Mutational analysis of a nanobody designed against the ribonuclease P protein

The nanobody covers a surface of the bacterial ribonuclease P protein component where several β-strands and their adjoining loops meet the C-terminal helix. Nonpolar side chains lie there among arginines and other polar residues.

The target sequence is: MGRYSFEKKWKVRKRQHYQAIYQEGRRLHSRNFVIVLRENSEGTVRFGITVGKKVGNAVKRNRIKRLLREYFRLNRDAFRGSTDIVVIARKDISSLNYRDVSSELNAVLKGR

The starting nanobody is: QVQLQESGGGLVQPGGSLRLSCAASGSTSSIGYMGWYRQAPGKQRELVAAINSRGDTYYADSVKGRFTISRDNAKNTVYLQMNSLKPEDTAVYYCTALHYGRLLLYWGQGTQVTVSS

Structure prediction before any mutation:
């Protein structure tokens, strides 16, 4: 399997998968994020991101997406289950840096 | 494999208090985020309260100010102190724990809370 195939395996890509996750998934909460989990049958964890328009303009939204993508990239090897995870940002969190995002998500997802 | 054992449910009068406990056993080094869901007859299961590994808490609006979640990490146990109970709080209460490596929620078998005169 090439590097490209591995990266596709770790992403929630299809619209119907996002819809199923939102409808059937279990919601966890942190200070700045809603995290939705749903078991899948793929043998791997897949990561999705939703950044609402209320977060801000395109620059702010793209920055938050980059921070969340970086979190997943750096932490994907910590996750070995068969679960889809969607992280939802709904408010202006443009003041957060990577360390803030990582600390908050680790407290929920990695037990620290 | 993580097992969750709830205790502390029962029958209580309106205005009364109960304290639920949930002890985690098994492969507990991999659990972090823990919480309580409840399900009343004919309703969907809803998140009531949760606590992360740092002690940050979340509460549903319907229980804010009345319920307090806390955790003893040494015992792998989470507590839900429920004060000023109302008939609307009647439900089966389920303990949950997130296994951080698998990103799966483990569930207890549930404990019944009944608030009735």
């Amino acid at each position: 399997m090439g590097r490209y195939s591995f990266e596709k395996k770790w992403k929630v890509r299809k619209r119907q998968h996002y819809q199923a996750i939102y409808q059937e998934g279990r919601r966890l909460h942190s200070r700045n994020f809603v995290i939705v989990l749903r078991e899948n049958s793929e043998g791997t964890v897949r990561f999705g991101i939703t950044v609402g328009k209320k977060v801000g303009n395109a620059v702010k939204r793209n920055r938050i997406k980059r921070l969340l993508r970086e979190y997943f990239r750096l932490n994907r090897d910590a996750f070995r289950g068969s679960t889809d995870i969607v992280v939802i940002a709904r408010k202006d969190i443009s003041s957060l840096n990577y360390r803030d995002v990582s600390s908050e998500l680790n407290a929920v997802l990695k037990g620290r | 494999q993580v097992q969750l054992q709830e205790s502390g449910g029962g029958l209580v009068q309106p205005g009364g208090s109960l304290r639920l406990s949930c002890a985690a056993s098994g492969s507990t080094s991999s659990i972090g985020y823990m919480g309580w869901y409840r399900q009343a007859p004919g309703k969907q299961r809803e998140l009531v309260a949760a606590i992360n590994s740092r002690g940050d808490t979340y509460y549903a609006d319907s229980v804010k100010g009345r319920f307090t979640i806390s955790r003893d990490n040494a015992k792998n146990t989470v507590y839900l102190q429920m004060n000023s109970l109302k008939p609307e709080d009647t439900a089966v209460y389920y303990c949950t724990a997130l296994h951080y490596g698998r990103l799966l929620l483990y569930w207890g078998q549930g404990t019944q809370v009944t608030v009735s005169s």

All structures and binding effects here are computed rather than measured, and may be mistaken. Numbering is sequential along each chain, not by an antibody scheme. Each mutant is compared with the parent sequence, the best design up to that point.

The first mutation, Y33I, replaces a CDR1 tyrosine that rests against target Leu28 and Val108 and hydrogen-bonds to the His29 backbone. Predicted affinity decreases sharply. No reliable pose emerges; the shorter isoleucine presumably cannot replace the ring and hydroxyl.

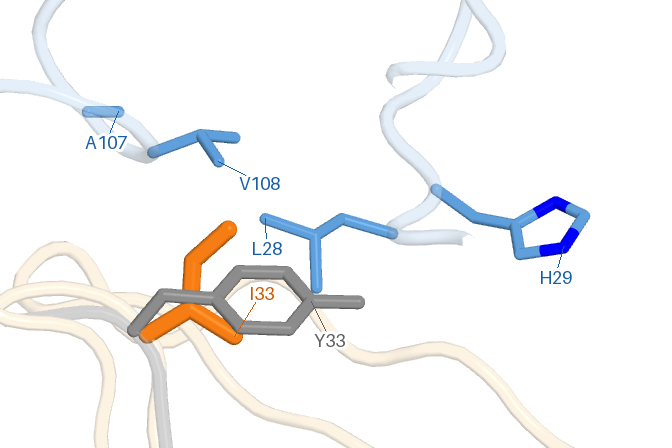
Y33I overlaid on the parent pose near target Leu28, His29 and Val108, with the old side chain gray, the new one orange and target residues blue. These views use one predicted model apiece and draw its polar contacts as dashes; only those that persist from model to model count as bonds in the text.

Y33V alters the same tyrosine, while L103F replaces a CDR3 leucine nestled among target Val45, Phe79, Thr83, Ile85 and Leu109. This mutant is predicted to bind far worse. It cannot be placed with confidence, and losing the tyrosine may be explanation enough.

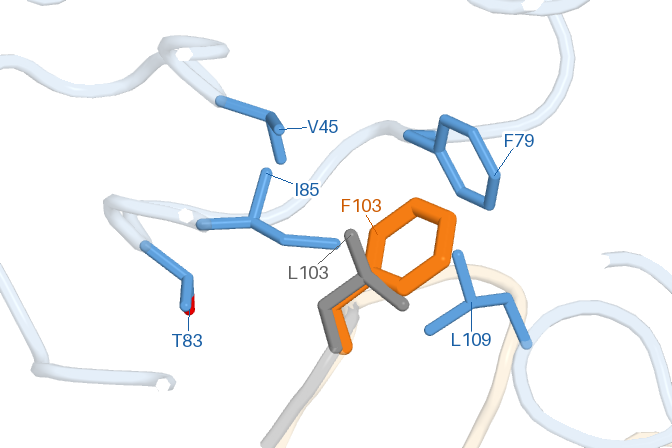
L103F overlaid on the parent pose near target Val45, Phe79 and Ile85.

Y33F removes only the hydroxyl that reaches the backbone of target His29. The modelled interaction gets much weaker. The pose is again uncertain, suggesting that the ring is insufficient without its hydrogen bond.

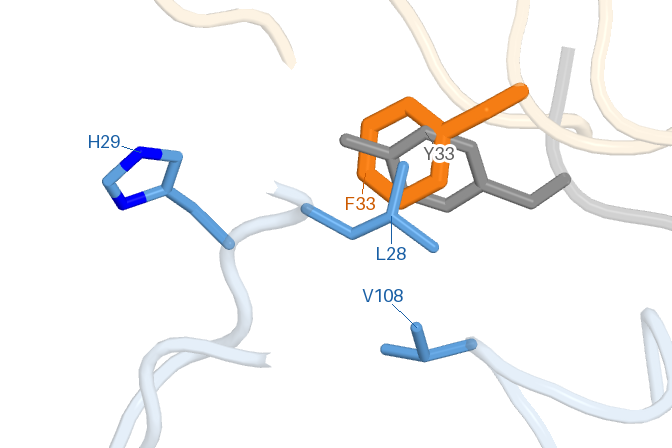
Y33F beside target Leu28, His29 and Val108.

In CDR2, N52D changes an asparagine lying against target Ala107. The mutation is predicted to boost binding and is carried forward. Asp52 keeps the same contact, so the gain may come from its negative charge suiting a basic target.

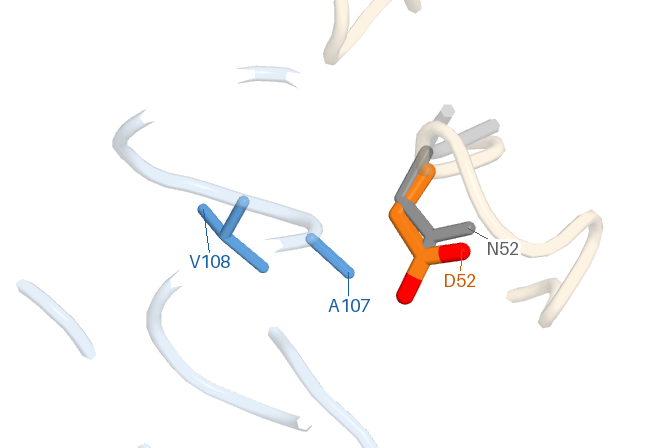
N52D beside target Ala107 and Val108.

R54G removes an arginine that hydrogen-bonds to target Ser103 and touches Glu104 and Ala107, while L103Y enlarges the leucine beside target Val45 and Phe79. Predicted affinity decreases. Gly54 only grazes the helix, and Tyr103 loses target Val45 and trades the backbone bond to Thr83 for a bond to the Leu109 backbone. Either mutation could be responsible.

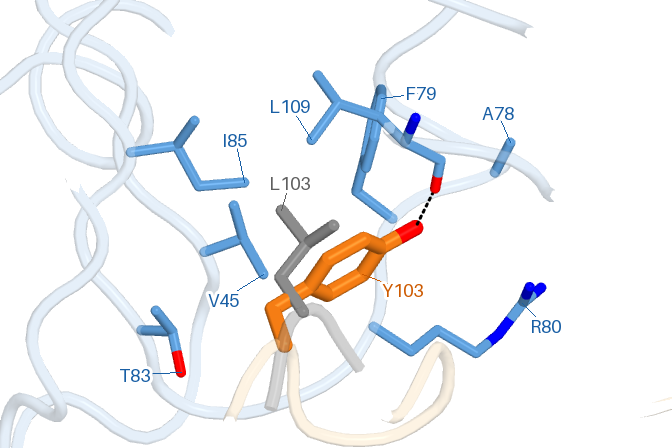
L103Y among target Val45, Phe79, Thr83 and Leu109.

Y58V shortens a CDR2 residue resting on target His29. Predicted binding is about the same, and the parent sequence stands. Val58 touches target His29 and Ser30, so the ring seems dispensable.

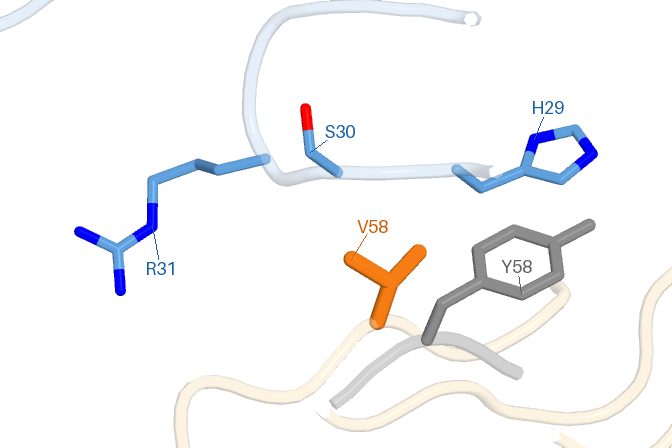
Y58V near target His29, Ser30 and Arg31.

L98G strips away a CDR3 side chain that contacts target Leu28, Val108 and Leu109. By the model, the mutant is far less likely to bind. It has no dependable pose, probably because glycine leaves a hole between these nonpolar residues.

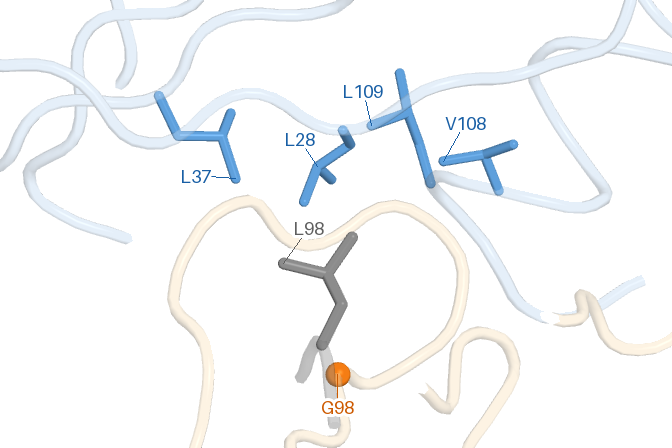
L98G overlaid on the parent pose near target Leu28, Val108 and Leu109.

D56Y replaces the CDR2 aspartate that forms a salt bridge with target Arg31. The modelled interaction hardly changes. Tyr56 lies against target Ser30 and Arg31, perhaps substituting packing for charge pairing.

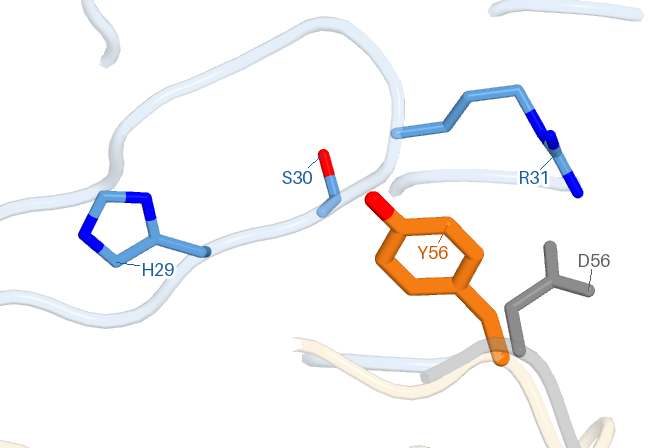
D56Y beside target Ser30 and Arg31.

Y100R changes a CDR3 tyrosine touching target Lys110, and L103V shortens the leucine near target Phe79. Predicted affinity holds level. Arg100 still meets Lys110, while Val103 contacts target Leu37, Phe79 and Ile85 and retains the backbone bond to Thr83. A smaller aliphatic residue apparently fits here.

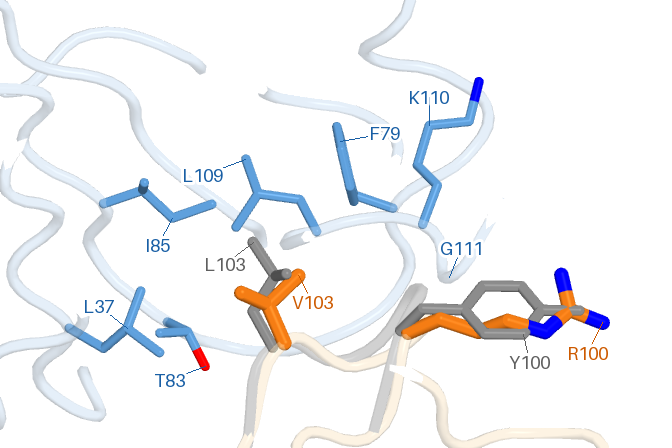
L103V and Y100R with target Leu37, Phe79, Ile85 and Lys110.

Y33P puts proline in place of the tyrosine spanning target Leu28, His29 and Val108. It is predicted to diminish binding greatly. No trustworthy pose results, as is plausible for a residue lacking the aromatic ring, the hydroxyl and a backbone NH.

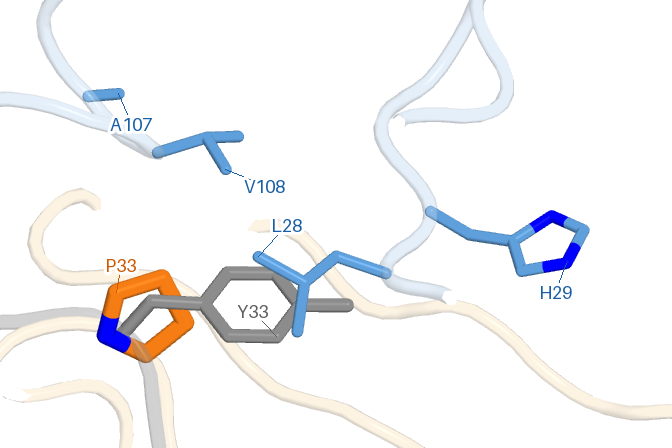
Y33P near target Leu28, His29 and Val108.

L98S introduces a small polar residue where leucine meets target Leu28, Val108 and Leu109. The modelled interaction gets far weaker. The binder's placement is uncertain; like glycine, serine probably leaves this hydrophobic site unfilled.

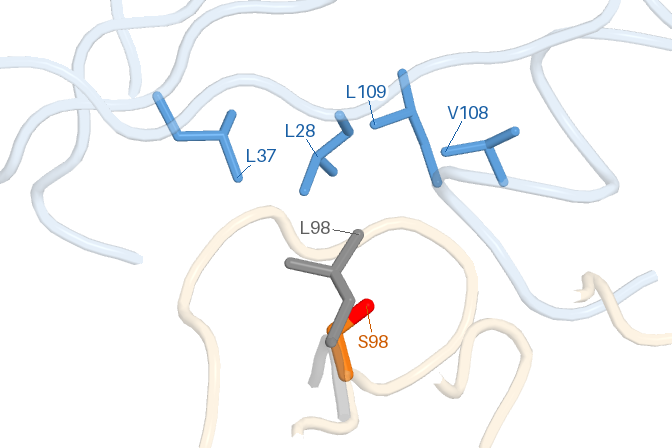
L98S overlaid on the parent pose near target Leu28, Val108 and Leu109.

Y100G and L104V trim CDR3 residues that touch target Lys110 and Glu39, respectively. Predicted affinity increases, and both enter the parent sequence. Neither new residue makes much contact, while binder Leu98 shifts from target Leu28 to Leu37 and binder Tyr37 gains target Arg26. The loop may settle more comfortably, but neither mutation can be credited alone.

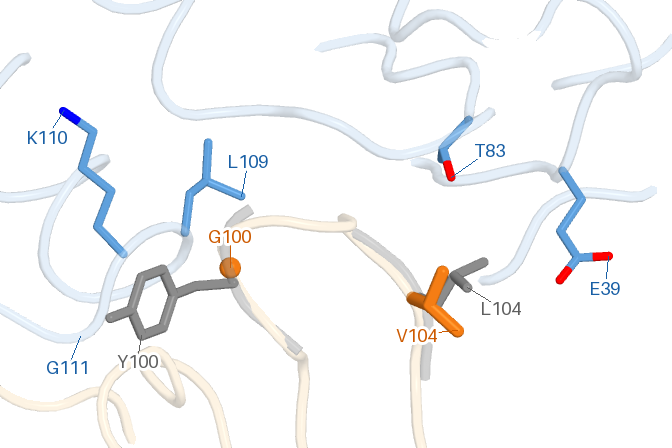
Y100G and L104V with target Glu39, Thr83 and Lys110.

L98F enlarges the leucine now lying against target Leu37 and Leu109. The mutant is predicted to bind worse. Phe98 also reaches target Leu28, but the backbone bond from binder Arg102 to target Thr83 disappears, hinting that the ring displaces the loop.

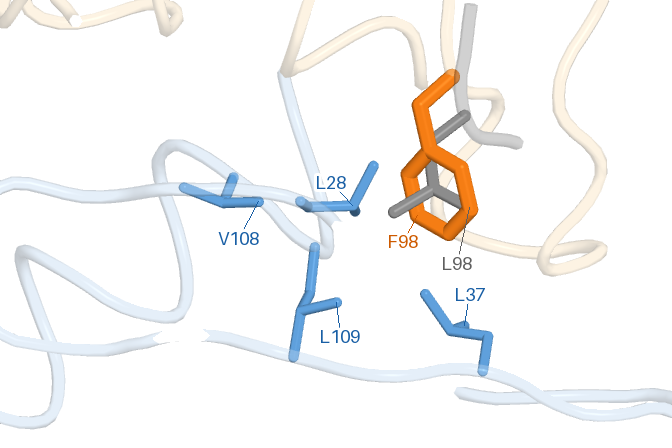
L98F among target Leu28, Leu37 and Leu109.

R54S and D56R replace the arginine bonded to target Ser103 and the aspartate paired with target Arg31. Predicted binding is essentially unchanged. Ser54 scarcely reaches the target, but Arg56 lies along Arg31 and takes over the Ser103 bond, which may compensate.

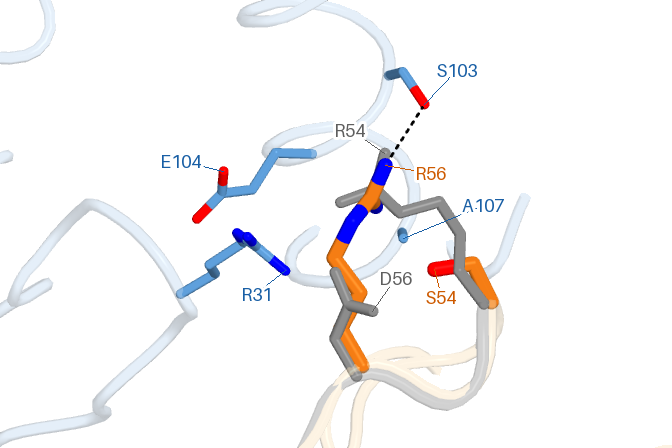
R54S and D56R with target Arg31, Ser103 and Ala107.

D56S alone also removes the partner of target Arg31. Predicted affinity stays much the same. Ser56 merely brushes Arg31, implying that the salt bridge adds little overall.

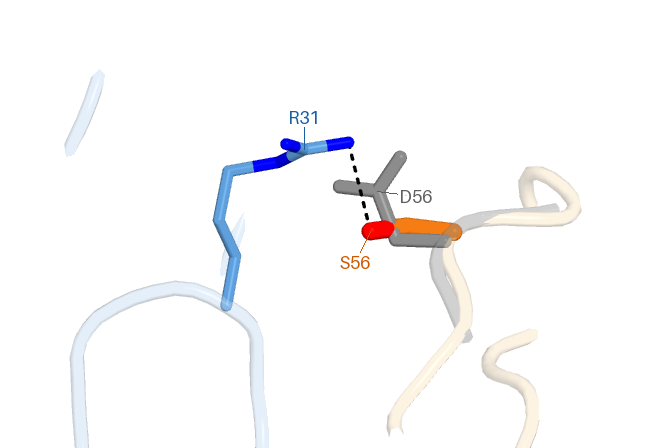
D56S beside target Arg31.

G100R adds a side chain where glycine skims target Phe79, Leu109 and Lys110. By the model, the mutant is about as likely to bind as the parent sequence. Arg100 rests on Lys110 and hydrogen-bonds to its backbone, a gain possibly offset by repulsion from target Arg112.

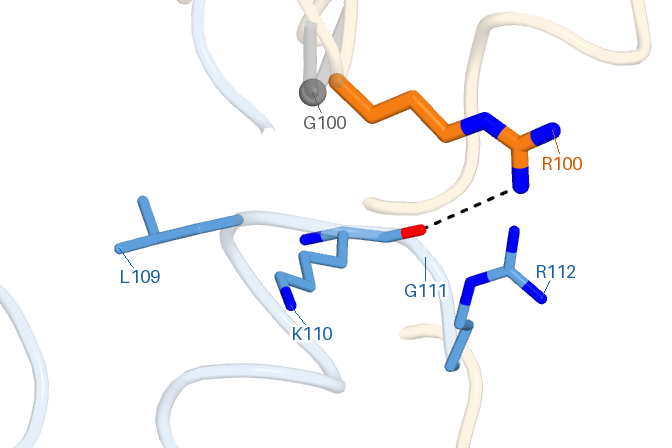
G100R near target Lys110 and Arg112.

L98W replaces the leucine against target Leu37 and Leu109, and G101F replaces a glycine bonded backbone to backbone with target Arg80. Predicted affinity decreases steeply. Trp98 gains a bond to the Leu109 backbone, but the Arg80 bond is lost, as are the backbone bonds from binder Arg102 and Leu103 to target Thr83. Bulk at either position may pry CDR3 away.

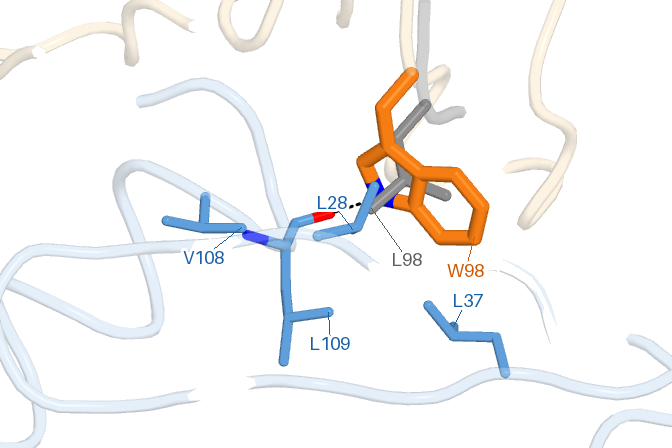
L98W among target Leu28, Leu37 and Leu109.

S30R changes a CDR1 serine that grazes target Lys110 and Gly111, while L105Q changes a CDR3 leucine covering target Arg26 and Leu28. The modelled interaction gets weaker. Arg30 remains peripheral; Gln105 hydrogen-bonds to Arg26 but loses Leu28, and both backbone bonds to target Thr83 vanish. Lost nonpolar packing is a plausible cause, though the mutations are not tested separately.

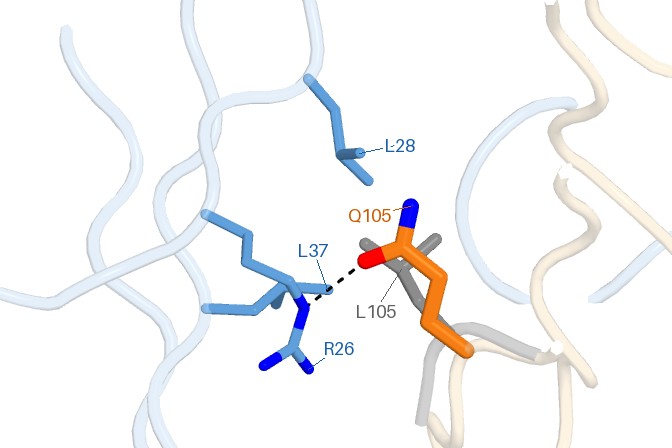
L105Q beside target Arg26 and Leu28.

Y58V recurs in the current parent sequence, again replacing the tyrosine on target His29. This time the mutant is predicted to bind better, and it is retained. Val58 touches target His29 and Ser30 as before, so these contacts do not explain the difference; the intervening CDR3 mutations may matter.

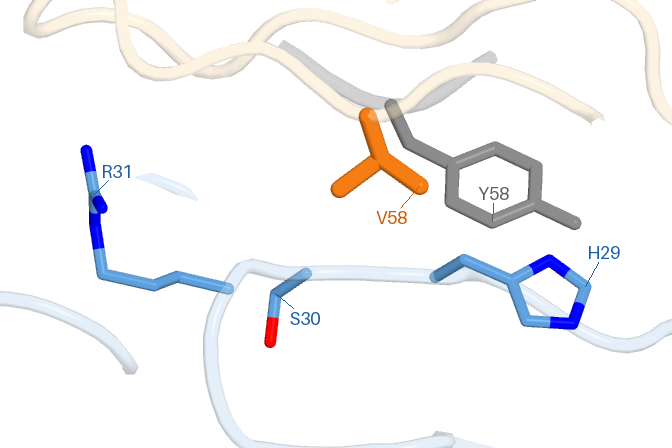
Y58V with target His29, Ser30 and Arg31.

The best design carries N52D, Y58V, Y100G and L104V and is predicted to bind far better than the starting nanobody. Its sequence is: QVQLQESGGGLVQPGGSLRLSCAASGSTSSIGYMGWYRQAPGKQRELVAAIDSRGDTVYADSVKGRFTISRDNAKNTVYLQMNSLKPEDTAVYYCTALHGGRLVLYWGQGTQVTVSS

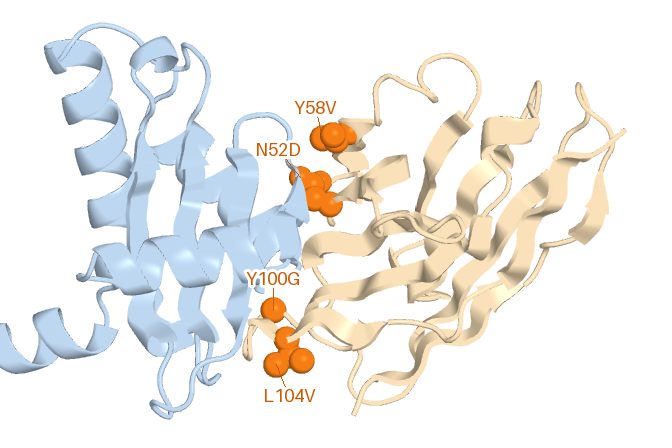
The final complex, with the target pale blue, the binder pale orange and side chains that differ from the start as orange spheres.

Against this surface, the predictions favor a hydrophobic center secured by hydrogen bonds involving the backbone. Binder position 33 calls for tyrosine, with its ring on target Leu28 and Val108 and its hydroxyl at the His29 backbone. Position 98 calls for leucine, which outperforms both the small and the aromatic replacements. Evidence from paired mutations also supports glycine at 101, leucine or valine at 103 and leucine at 105, with the CDR3 backbone bonded to target Arg80 and Thr83.

Around this center, the predictions favor binder Asp52, Gly100 together with Val104, and Val58 in that setting, while positions 56 and 100 tolerate varied side chains. They disfavor losing the Tyr33 hydroxyl, emptying the Leu98 site, and putting bulky or polar residues where CDR3 meets the target's nonpolar patch, even when those residues offer a new hydrogen bond.